User: Which surface does this nanobody cover on its target, an adhesin domain-containing protein from Xanthomonas?

Target, possibly a single domain: MTGLASRGSIAAESVSGSITLDVPRTVSAALQVDVFSGEIRSVAGQVKRPEYGPGKHLKARLGAGKGNVRLESHSGSVRVDYTN

Starting nanobody: EVQLVESGGGLVKPGGSLRLSCAASGFTVSDYAMAWFRQAPGKEREFVSAILLLDIRLYARSVKGRFTISRDNAKNSLYLQMNSLRAEDTAVYYCAATSSYRRLTEPGSYDYWGQGTLVTVSS

Folding the sequences together gives this model.
Amino acid sequence: MTGLASRGSIAAESVSGSITLDVPRTVSAALQVDVFSGEIRSVAGQVKRPEYGPGKHLKARLGAGKGNVRLESHSGSVRVDYTN
Amino acid sequence: EVQLVESGGGLVKPGGSLRLSCAASGFTVSDYAMAWFRQAPGKEREFVSAILLLDIRLYARSVKGRFTISRDNAKNSLYLQMNSLRAEDTAVYYCAATSSYRRLTEPGSYDYWGQGTLVTVSS
């Protein structure tokens, strides 16, 4: 499995603007989304919203959770959907 | 030598459709984050869409539901299907590639760029 972990790991960062992440229904990954000033909506996982202070966080297991997908947004909302 | 060559731009009426293509050479498209950016006159180049490892796709909110990014590994090509086009979609569209998976909405994060193809949405 050497190299599979690096191939199965994605870290994406948005500075501004709202984005949608479409994941294939067959994907196997742990998903982590962090948004500083915006909202998270997702077909998977539960959004955690601190009672005080900025930021929203989501963790979800997609499929068997074998890969990693991390998405950070500074200013903008993130939506996670399945690819049609 | 790495090359990205866009095609498919043109003039289209609002509500119409276009399909942009980006033929890649010098690297394998499935090994890279591939993206489309656009630049309207007087504006900064802005993120439109990207396709990543595992066929995970990113879309700017303004194009989600109207635009679809895809790639064809056999043809080593990237595509952008643009539907329900609006006047604000008028821009030069650029294909870009990077092996880095950080700041994927930032033009400065991309190592390779095409020449651009002009899309004009006008009555």
């Amino acid at each position: 499995m050497t190299g599979l972990a690096s191939r199965g790991s994605i870290a994406a960062e948005s500075v501004s603007g709202s984005i949608t992440l479409d994941v294939p229904r067959t994907v196997s990954a742990a998903l982590q989304v962090d948004v500083f000033s915006g909202e998270i909506r997702s077909v998977a996982g539960q959004v955690k919203r601190p009672e005080y202070g900025p930021g929203k966080h989501l963790k979800a297991r997609l499929g068997a959770g074998k890969g990693n997908v991390r998405l950070e947004s500074h200013s903008g909302s993130v939506r996670v959907d399945y690819t049609n | 030598e790495v090359q990205l060559v866009e095609s498919g731009g043109g003039l289209v009426k609002p509500g119409g459709s276009l399909r942009l293509s980006c033929a890649a050479s010098g690297f394998t498209v499935s090994d890279y984050a591939m993206a489309w950016f656009r630049q309207a006159p007087g504006k900064e180049r802005e993120f439109v869409s990207a396709i990543l490892l595992l066929d995970i796709r990113l879309y700017a909110r303004s194009v989600k539901g109207r635009f679809t990014i895809s790639r064809d590994n056999a043809k080593n090509s990237l595509y952008l299907q643009m539907n329900s086009l609006r006047a604000e979609d008028t821009a030069v569209y650029y294909c870009a590639a990077t092996s880095s998976y950080r700041r994927l909405t930032e033009p400065g994060s991309y190592d390779y760029w095409g020449q651009g193809t002009l899309v004009t949405v006008s009555s």

Expert: It mainly covers the target strands around Ile10 to Ser14 and Ser18 to Val23. Binder CDR2 pairs with the backbone of target Thr20 and Asp22 and lays hydrophobic side chains over target Ile10 and Leu21, while CDR3 meets target Ala12 to Val15. Numbering is sequential along each chain, with no antibody scheme. All structures and binding outcomes here are a model's predictions, and none is an experimental measurement.

User: With that as the baseline, what does the binder mutant Leu53Gly + Ile56Phe + Tyr59Phe + Arg103Met do?

Expert: Predicted affinity holds level, so the baseline stays. Phe56 reaches further, to target Pro24, Val27, Leu62 and Val69, while Gly53 nearly lets go of target Ile10. Gains and losses may cancel.

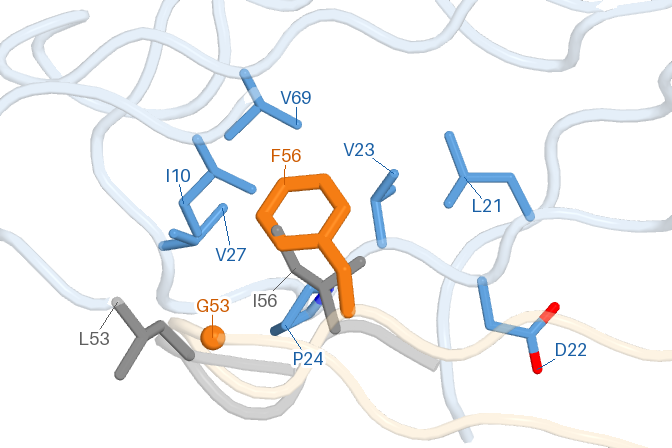
Ile56Phe and Leu53Gly near target Ile10, Leu21 and Val27, with old side chains gray, new ones orange and target residues blue. Only one of the repeated predictions is pictured each time, with dashes for its possible hydrogen bonds; the text goes by what most predictions agree on, which may be fewer bonds.

User: And Arg57Tyr + Leu58Asn?

Expert: Computed binding goes down sharply, and the binder has no reliable placement. Arg57 pairs with the backbone of target Asp22 and Leu58 covers target Leu21, a greasy spot that polar asparagine probably suits poorly.

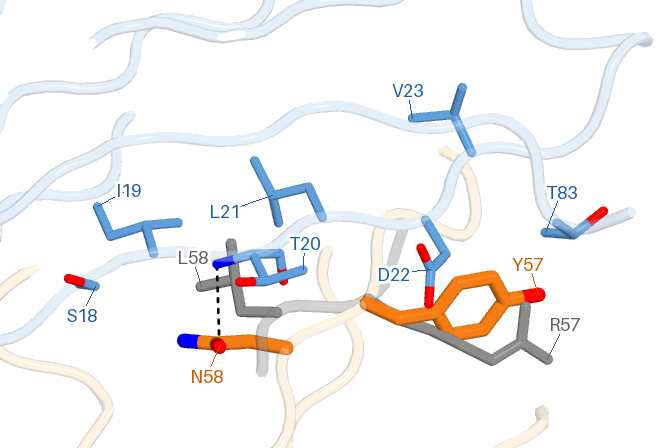
Arg57Tyr and Leu58Asn beside target Leu21 and Asp22.

User: What about Tyr59Phe + Arg103Lys?

Expert: It performs about the same in silico and is not kept. Phe59 retains the contacts with target Thr20 and Asp22, so the hydroxyl looks dispensable. Lys103 adds backbone bonding to target Glu13 without evident benefit.

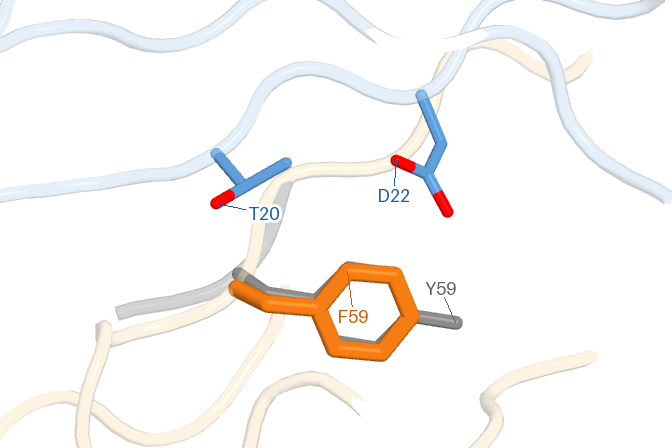
Tyr59Phe beside target Thr20 and Asp22.

User: Leu54Gly + Asp55Met + Leu58Thr + Tyr59Trp?

Expert: Predicted affinity falls steeply, leaving no dependable complex. Removing the leucines that cover target Val27 and Leu21 is a plausible cause.

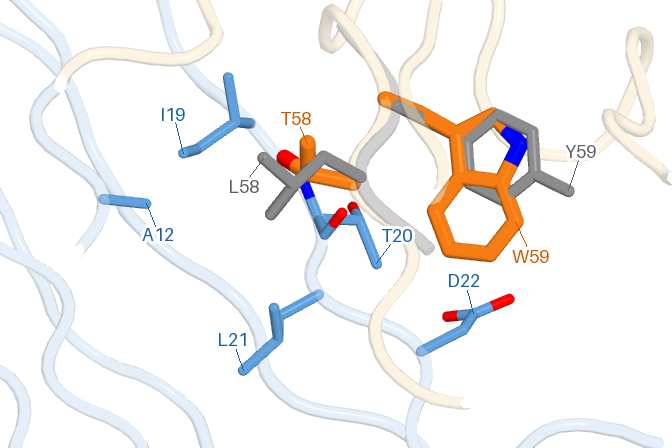
Tyr59Trp and Leu58Thr, laid onto the baseline's pose, near target Thr20, Leu21 and Asp22.

User: How does Ile56Phe + Leu58Thr fare?

Expert: It is predicted to bind far more weakly. Thr58 still touches target Leu21, though binder Thr105 leaves target Ser14. Phe56 makes the same contacts as in the earlier neutral mutant, so suspicion falls on the smaller, more polar Thr58.

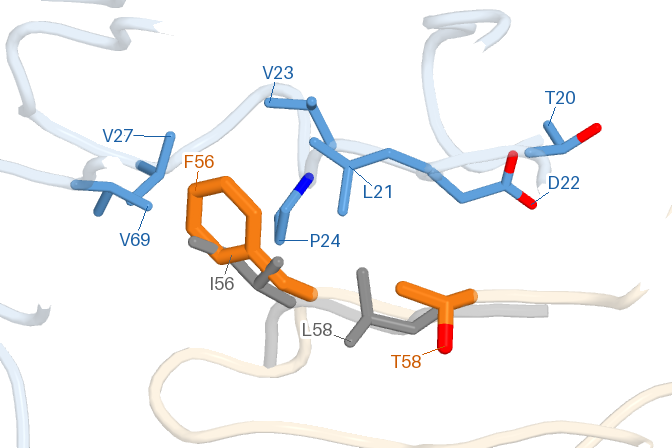
Ile56Phe and Leu58Thr near target Leu21, Val23 and Val27.

User: Leu52Val + Leu53Ile + Asp55Phe + Tyr59Ala?

Expert: This mutant underperforms in silico. Val52 and Ile53 still meet target Ile10, but Ala59 loses the packing against target Asp22, and Phe55 only grazes the target. Either of those mutations could contribute.

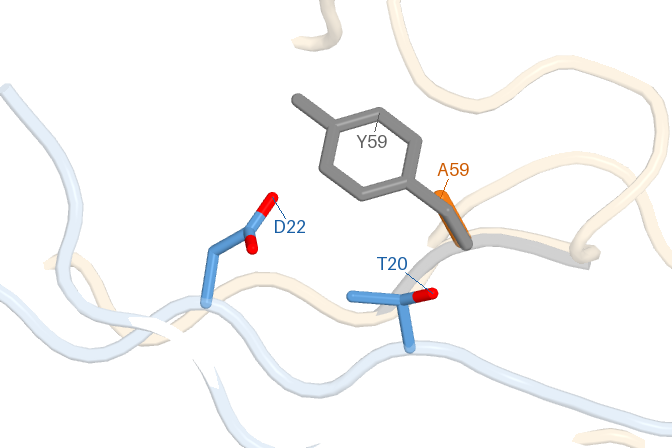
Tyr59Ala beside target Thr20 and Asp22.

User: What happens with Leu52Tyr + Leu53Ala + Tyr101Trp + Glu106Asn?

Expert: Computed binding goes down. Residue 53 trades target Ile10 for Arg7, Trp101 only brushes the surface, and CDR3 loses its packing against target Ser14 and Val15, which may loosen the loop.

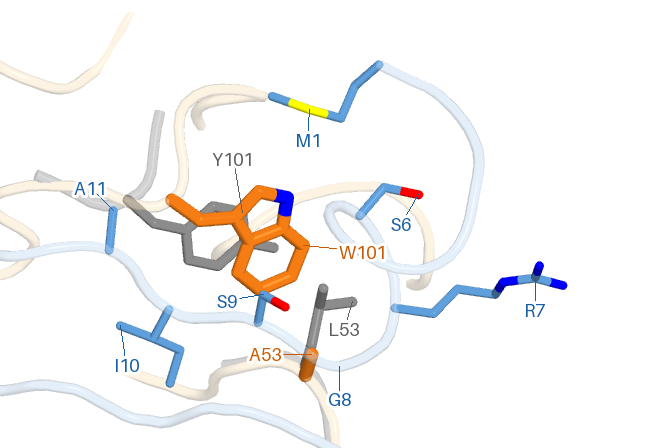
Tyr101Trp and Leu53Ala near target Arg7, Ile10 and Ala11.

User: Asp55Trp + Arg57Leu?

Expert: The pair is predicted to impair binding severely, and no trustworthy pose emerges. The old contacts do not explain this: Asp55 hardly meets the target, and leucine could in principle keep the backbone bond to target Asp22.

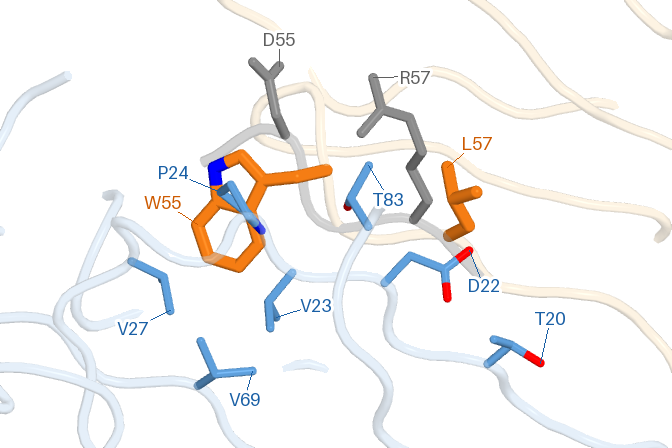
Asp55Trp and Arg57Leu near target Asp22 and Pro24.

User: And Leu53Arg + Asp55Gly + Tyr101Ser + Arg103Ile?

Expert: Predicted affinity falls. Arg53 scarcely reaches target Ile10, residue 103 leaves target Glu13, and binder Leu54 and Leu104 lose target Val27 and Ala12 respectively. The damage seems spread over both loops.

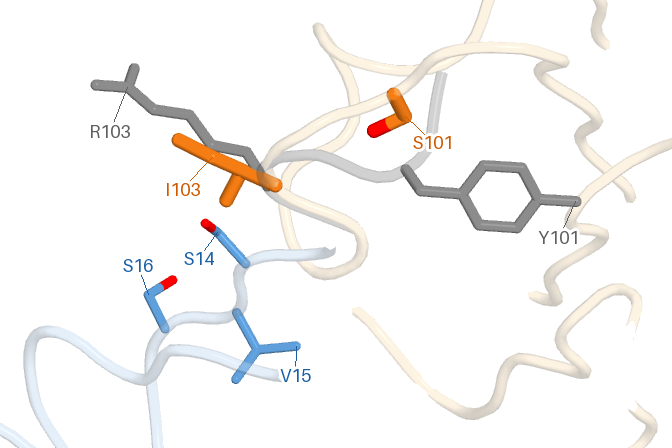
Tyr101Ser and Arg103Ile near target Ser14 and Val15, with the old binder laid onto the new pose.

User: Ile56Pro + Leu58Ile + Tyr59Ile + Tyr101Pro?

Expert: It underperforms badly in silico and cannot be placed with confidence. Ile56 normally rests on target Leu21 and Val23. Proline restricts the backbone and lacks an amide hydrogen, so it may disrupt the neighbouring strand pairing.

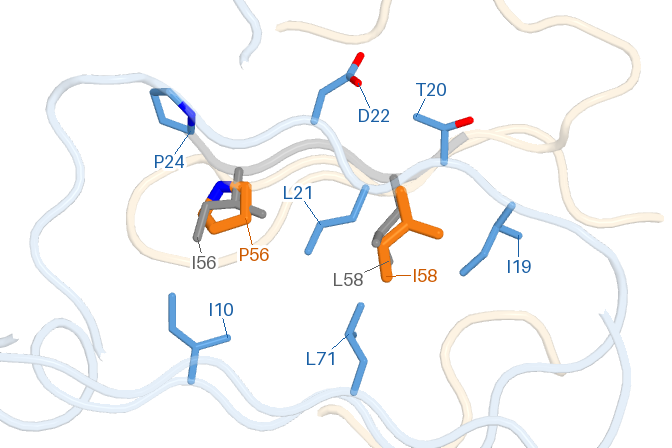
Ile56Pro and Leu58Ile near target Thr20, Leu21 and Asp22.

User: What about Arg103Ile + Leu104Ser?

Expert: Predicted affinity rises, and this becomes the baseline. Backbone pairing shifts from residue 104 to Ile103, which bonds with target Ala11 and Glu13, and to binder Thr105, which also bonds with that glutamate. Isoleucine favors strand geometry, which may help, but it also appears in an earlier losing mutant, so its neighbours probably matter.

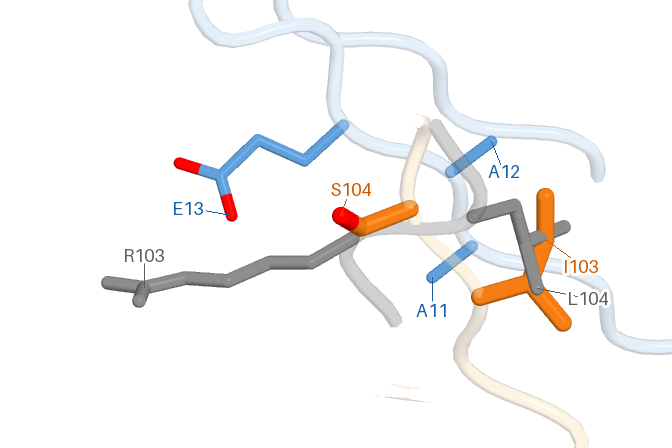
Arg103Ile and Leu104Ser along target Ala11 to Glu13, with the old binder laid onto the new pose.

User: From there, Leu53Phe + Ile103Thr?

Expert: Computed binding is essentially unchanged, and the baseline stands. Phe53 adds target Leu4 to its contacts. Thr103 loses packing against target Ala12 but keeps the backbone bonds, suggesting that these matter more.

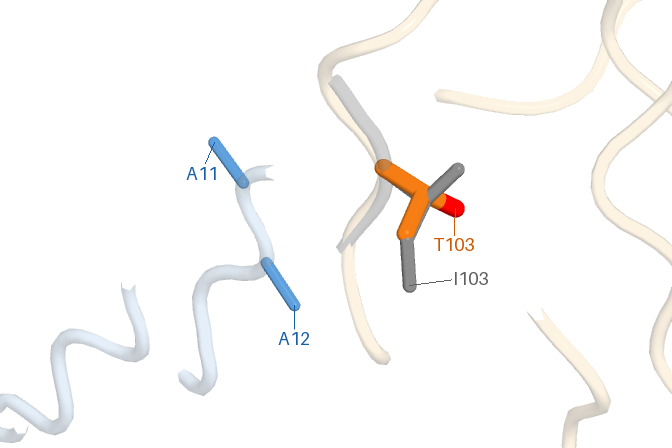
Ile103Thr beside target Ala11 and Ala12.

User: Ile56Thr + Ser104Val?

Expert: Predicted affinity falls a long way, with no credible pose. In the baseline, Ile56 sits against target Leu21 and Val69, where a hydroxyl is probably unwelcome. Replacing Ser104, next to target Glu13, may also contribute.

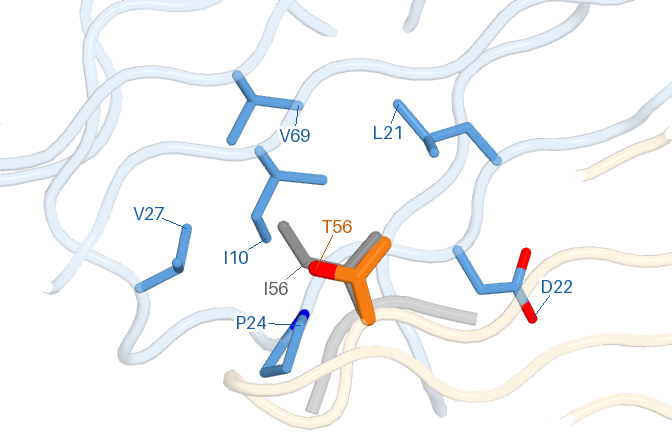
Ile56Thr, laid onto the baseline's pose, near target Leu21 and Val69.

User: How about Leu52Phe + Leu53Glu + Arg57Leu + Tyr110Met?

Expert: This mutant is predicted to bind more tightly and is carried forward. Phe52 keeps target Ile10 covered, while Glu53 leaves it to hydrogen bond with target Ser6. Leu57 adds packing to its backbone bond with target Asp22, binder Leu58 gains target Ile19, and Met110 makes no lasting contact. No single mutation can take the credit.

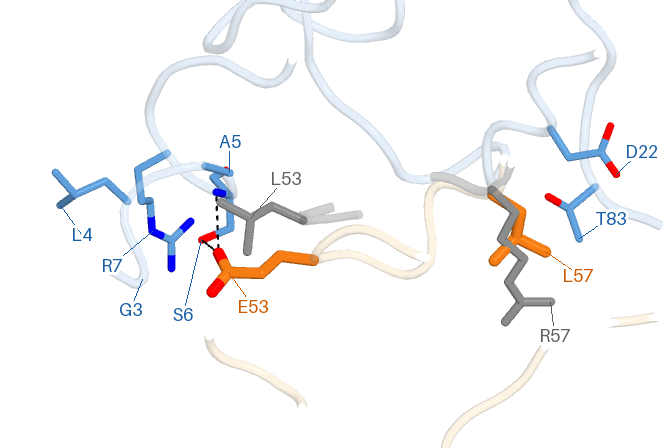
Leu53Glu and Arg57Leu near target Ser6 and Asp22.

User: Glu53Trp + Ile103Arg?

Expert: Computed binding goes down heavily. Trp53 spreads over much of target Ala5 to Ile10, but residue 103 loses its backbone bonds to target Ala11 and Glu13, and binder Tyr101 loses its own to target Ala11. Extra surface contact apparently cannot replace that pairing.

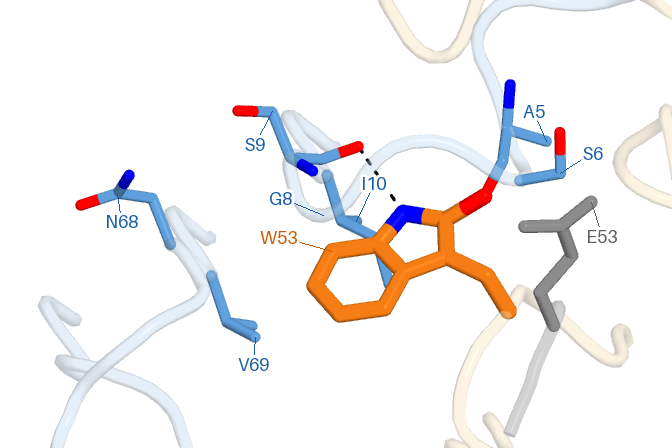
Glu53Trp near target Ser6, Ser9 and Ile10.

User: Phe52Val + Tyr59Leu?

Expert: These mutations are predicted to impair binding. Both positions keep their partners, yet binder Leu58 loses target Ile19 and binder Tyr101 loses target Ser9 and Ile10. The smaller side chains may support their neighbours less well.

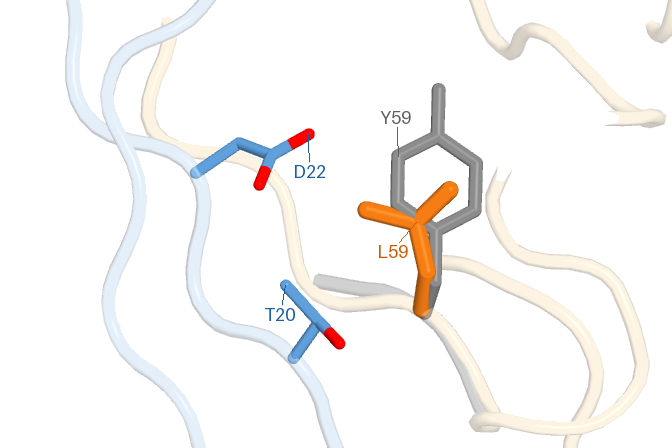
Tyr59Leu beside target Thr20 and Asp22.

User: And Tyr59Asn + Thr105Tyr?

Expert: It is predicted to bind much more weakly. Asn59 stops packing against target Asp22, and Tyr105 gives up the backbone bond to target Glu13 and contact with Ser14, resting on target Val15 instead. The CDR3 pairing may be fraying.

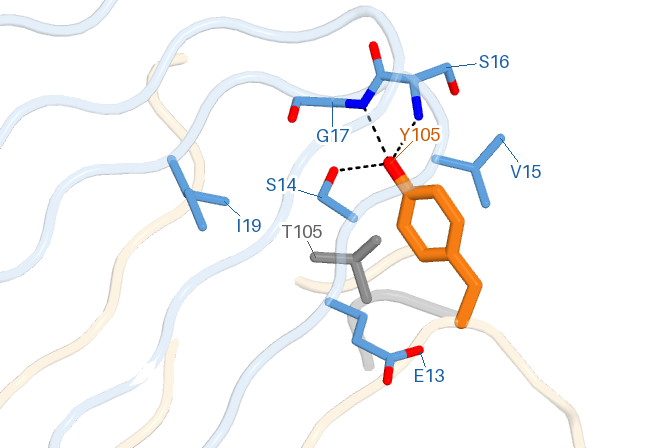
Thr105Tyr near target Glu13, Ser14 and Val15.

User: Leu54Ser + Tyr59Asn + Ile103Val + Ser104Lys?

Expert: Predicted affinity barely moves, so the baseline remains. Val103 preserves the backbone bonds to target Ala11 and Glu13, and Lys104 leans on that glutamate. Asn59 is tolerated here, which points to Thr105Tyr as the previous mutant's main problem, unless the other mutations compensate.

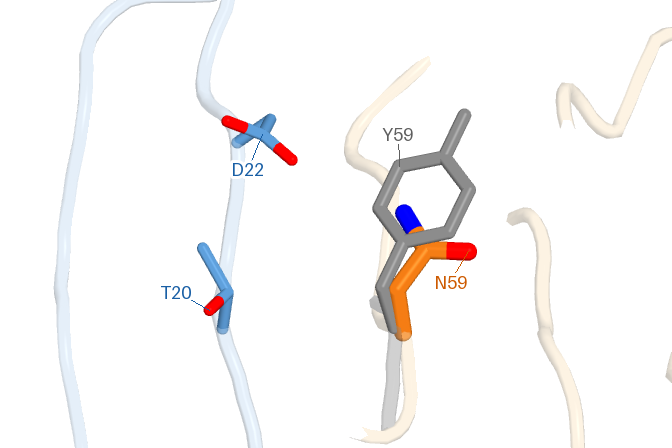
Tyr59Asn beside target Thr20 and Asp22.

User: What does Leu57Arg + Tyr101Trp do?

Expert: It outperforms the baseline in silico and replaces it. Arg57 keeps the backbone bond to target Asp22, and Trp101 keeps target Ile10 and Ala11, though each sheds some packing. The gain may be indirect, as binder Leu54 picks up target Thr2 and Val27, and binder Thr105 bonds to the backbone of target Val15. Trp101 also occurs in an earlier losing mutant, so it may need CDR3 already lying along the target strand.

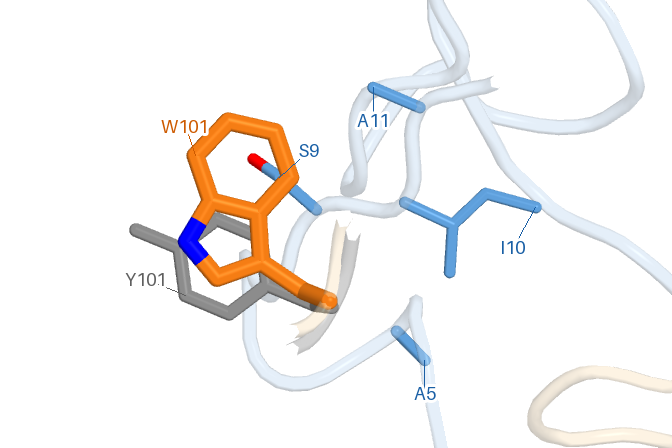
Tyr101Trp near target Ser9, Ile10 and Ala11.

User: Which design is best overall?

Expert: That latest mutant, which is predicted to bind far more tightly than the start and has a confidently modelled interface. It carries Leu52Phe + Leu53Glu + Tyr101Trp + Arg103Ile + Leu104Ser + Tyr110Met.

Its sequence: EVQLVESGGGLVKPGGSLRLSCAASGFTVSDYAMAWFRQAPGKEREFVSAIFELDIRLYARSVKGRFTISRDNAKNSLYLQMNSLRAEDTAVYYCAATSSWRISTEPGSMDYWGQGTLVTVSS

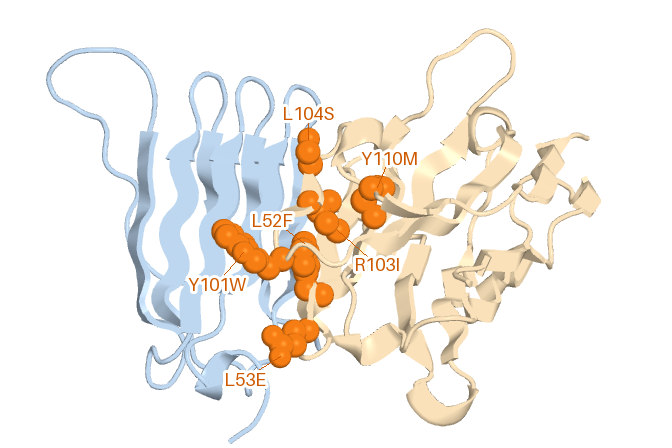
The whole final complex, with the target pale blue, the binder pale orange and side chains that differ from the start as orange spheres.

User: So what does this target want from a binder?

Expert: The predictions favor backbone pairing along both target strands. Binder Arg57, Tyr59 and Arg61 pair with target Asp22, Thr20 and Ser18, while binder Trp101, Ile103 and Thr105 pair with target Ala11 and Glu13. Once that arrangement forms, a beta-branched residue (isoleucine, valine or threonine) appears to suit position 103, and threonine suits 105.

They also favor hydrophobic cover for target Ile10, Ile19 and Leu21, supplied by aromatics at binder positions 52 and 101, a sizeable nonpolar residue at 56, and leucine at 58. Salt bridges run from binder Lys64 to target Asp22 and from binder Arg102 to target Glu13, though no mutant tests them.

The predictions argue against replacing binder Leu58 or Asp55, against valine at 52, proline or threonine at 56 and tyrosine at 105, and against restoring arginine at 103. Every mutant combines mutations, so each of these preferences is an inference.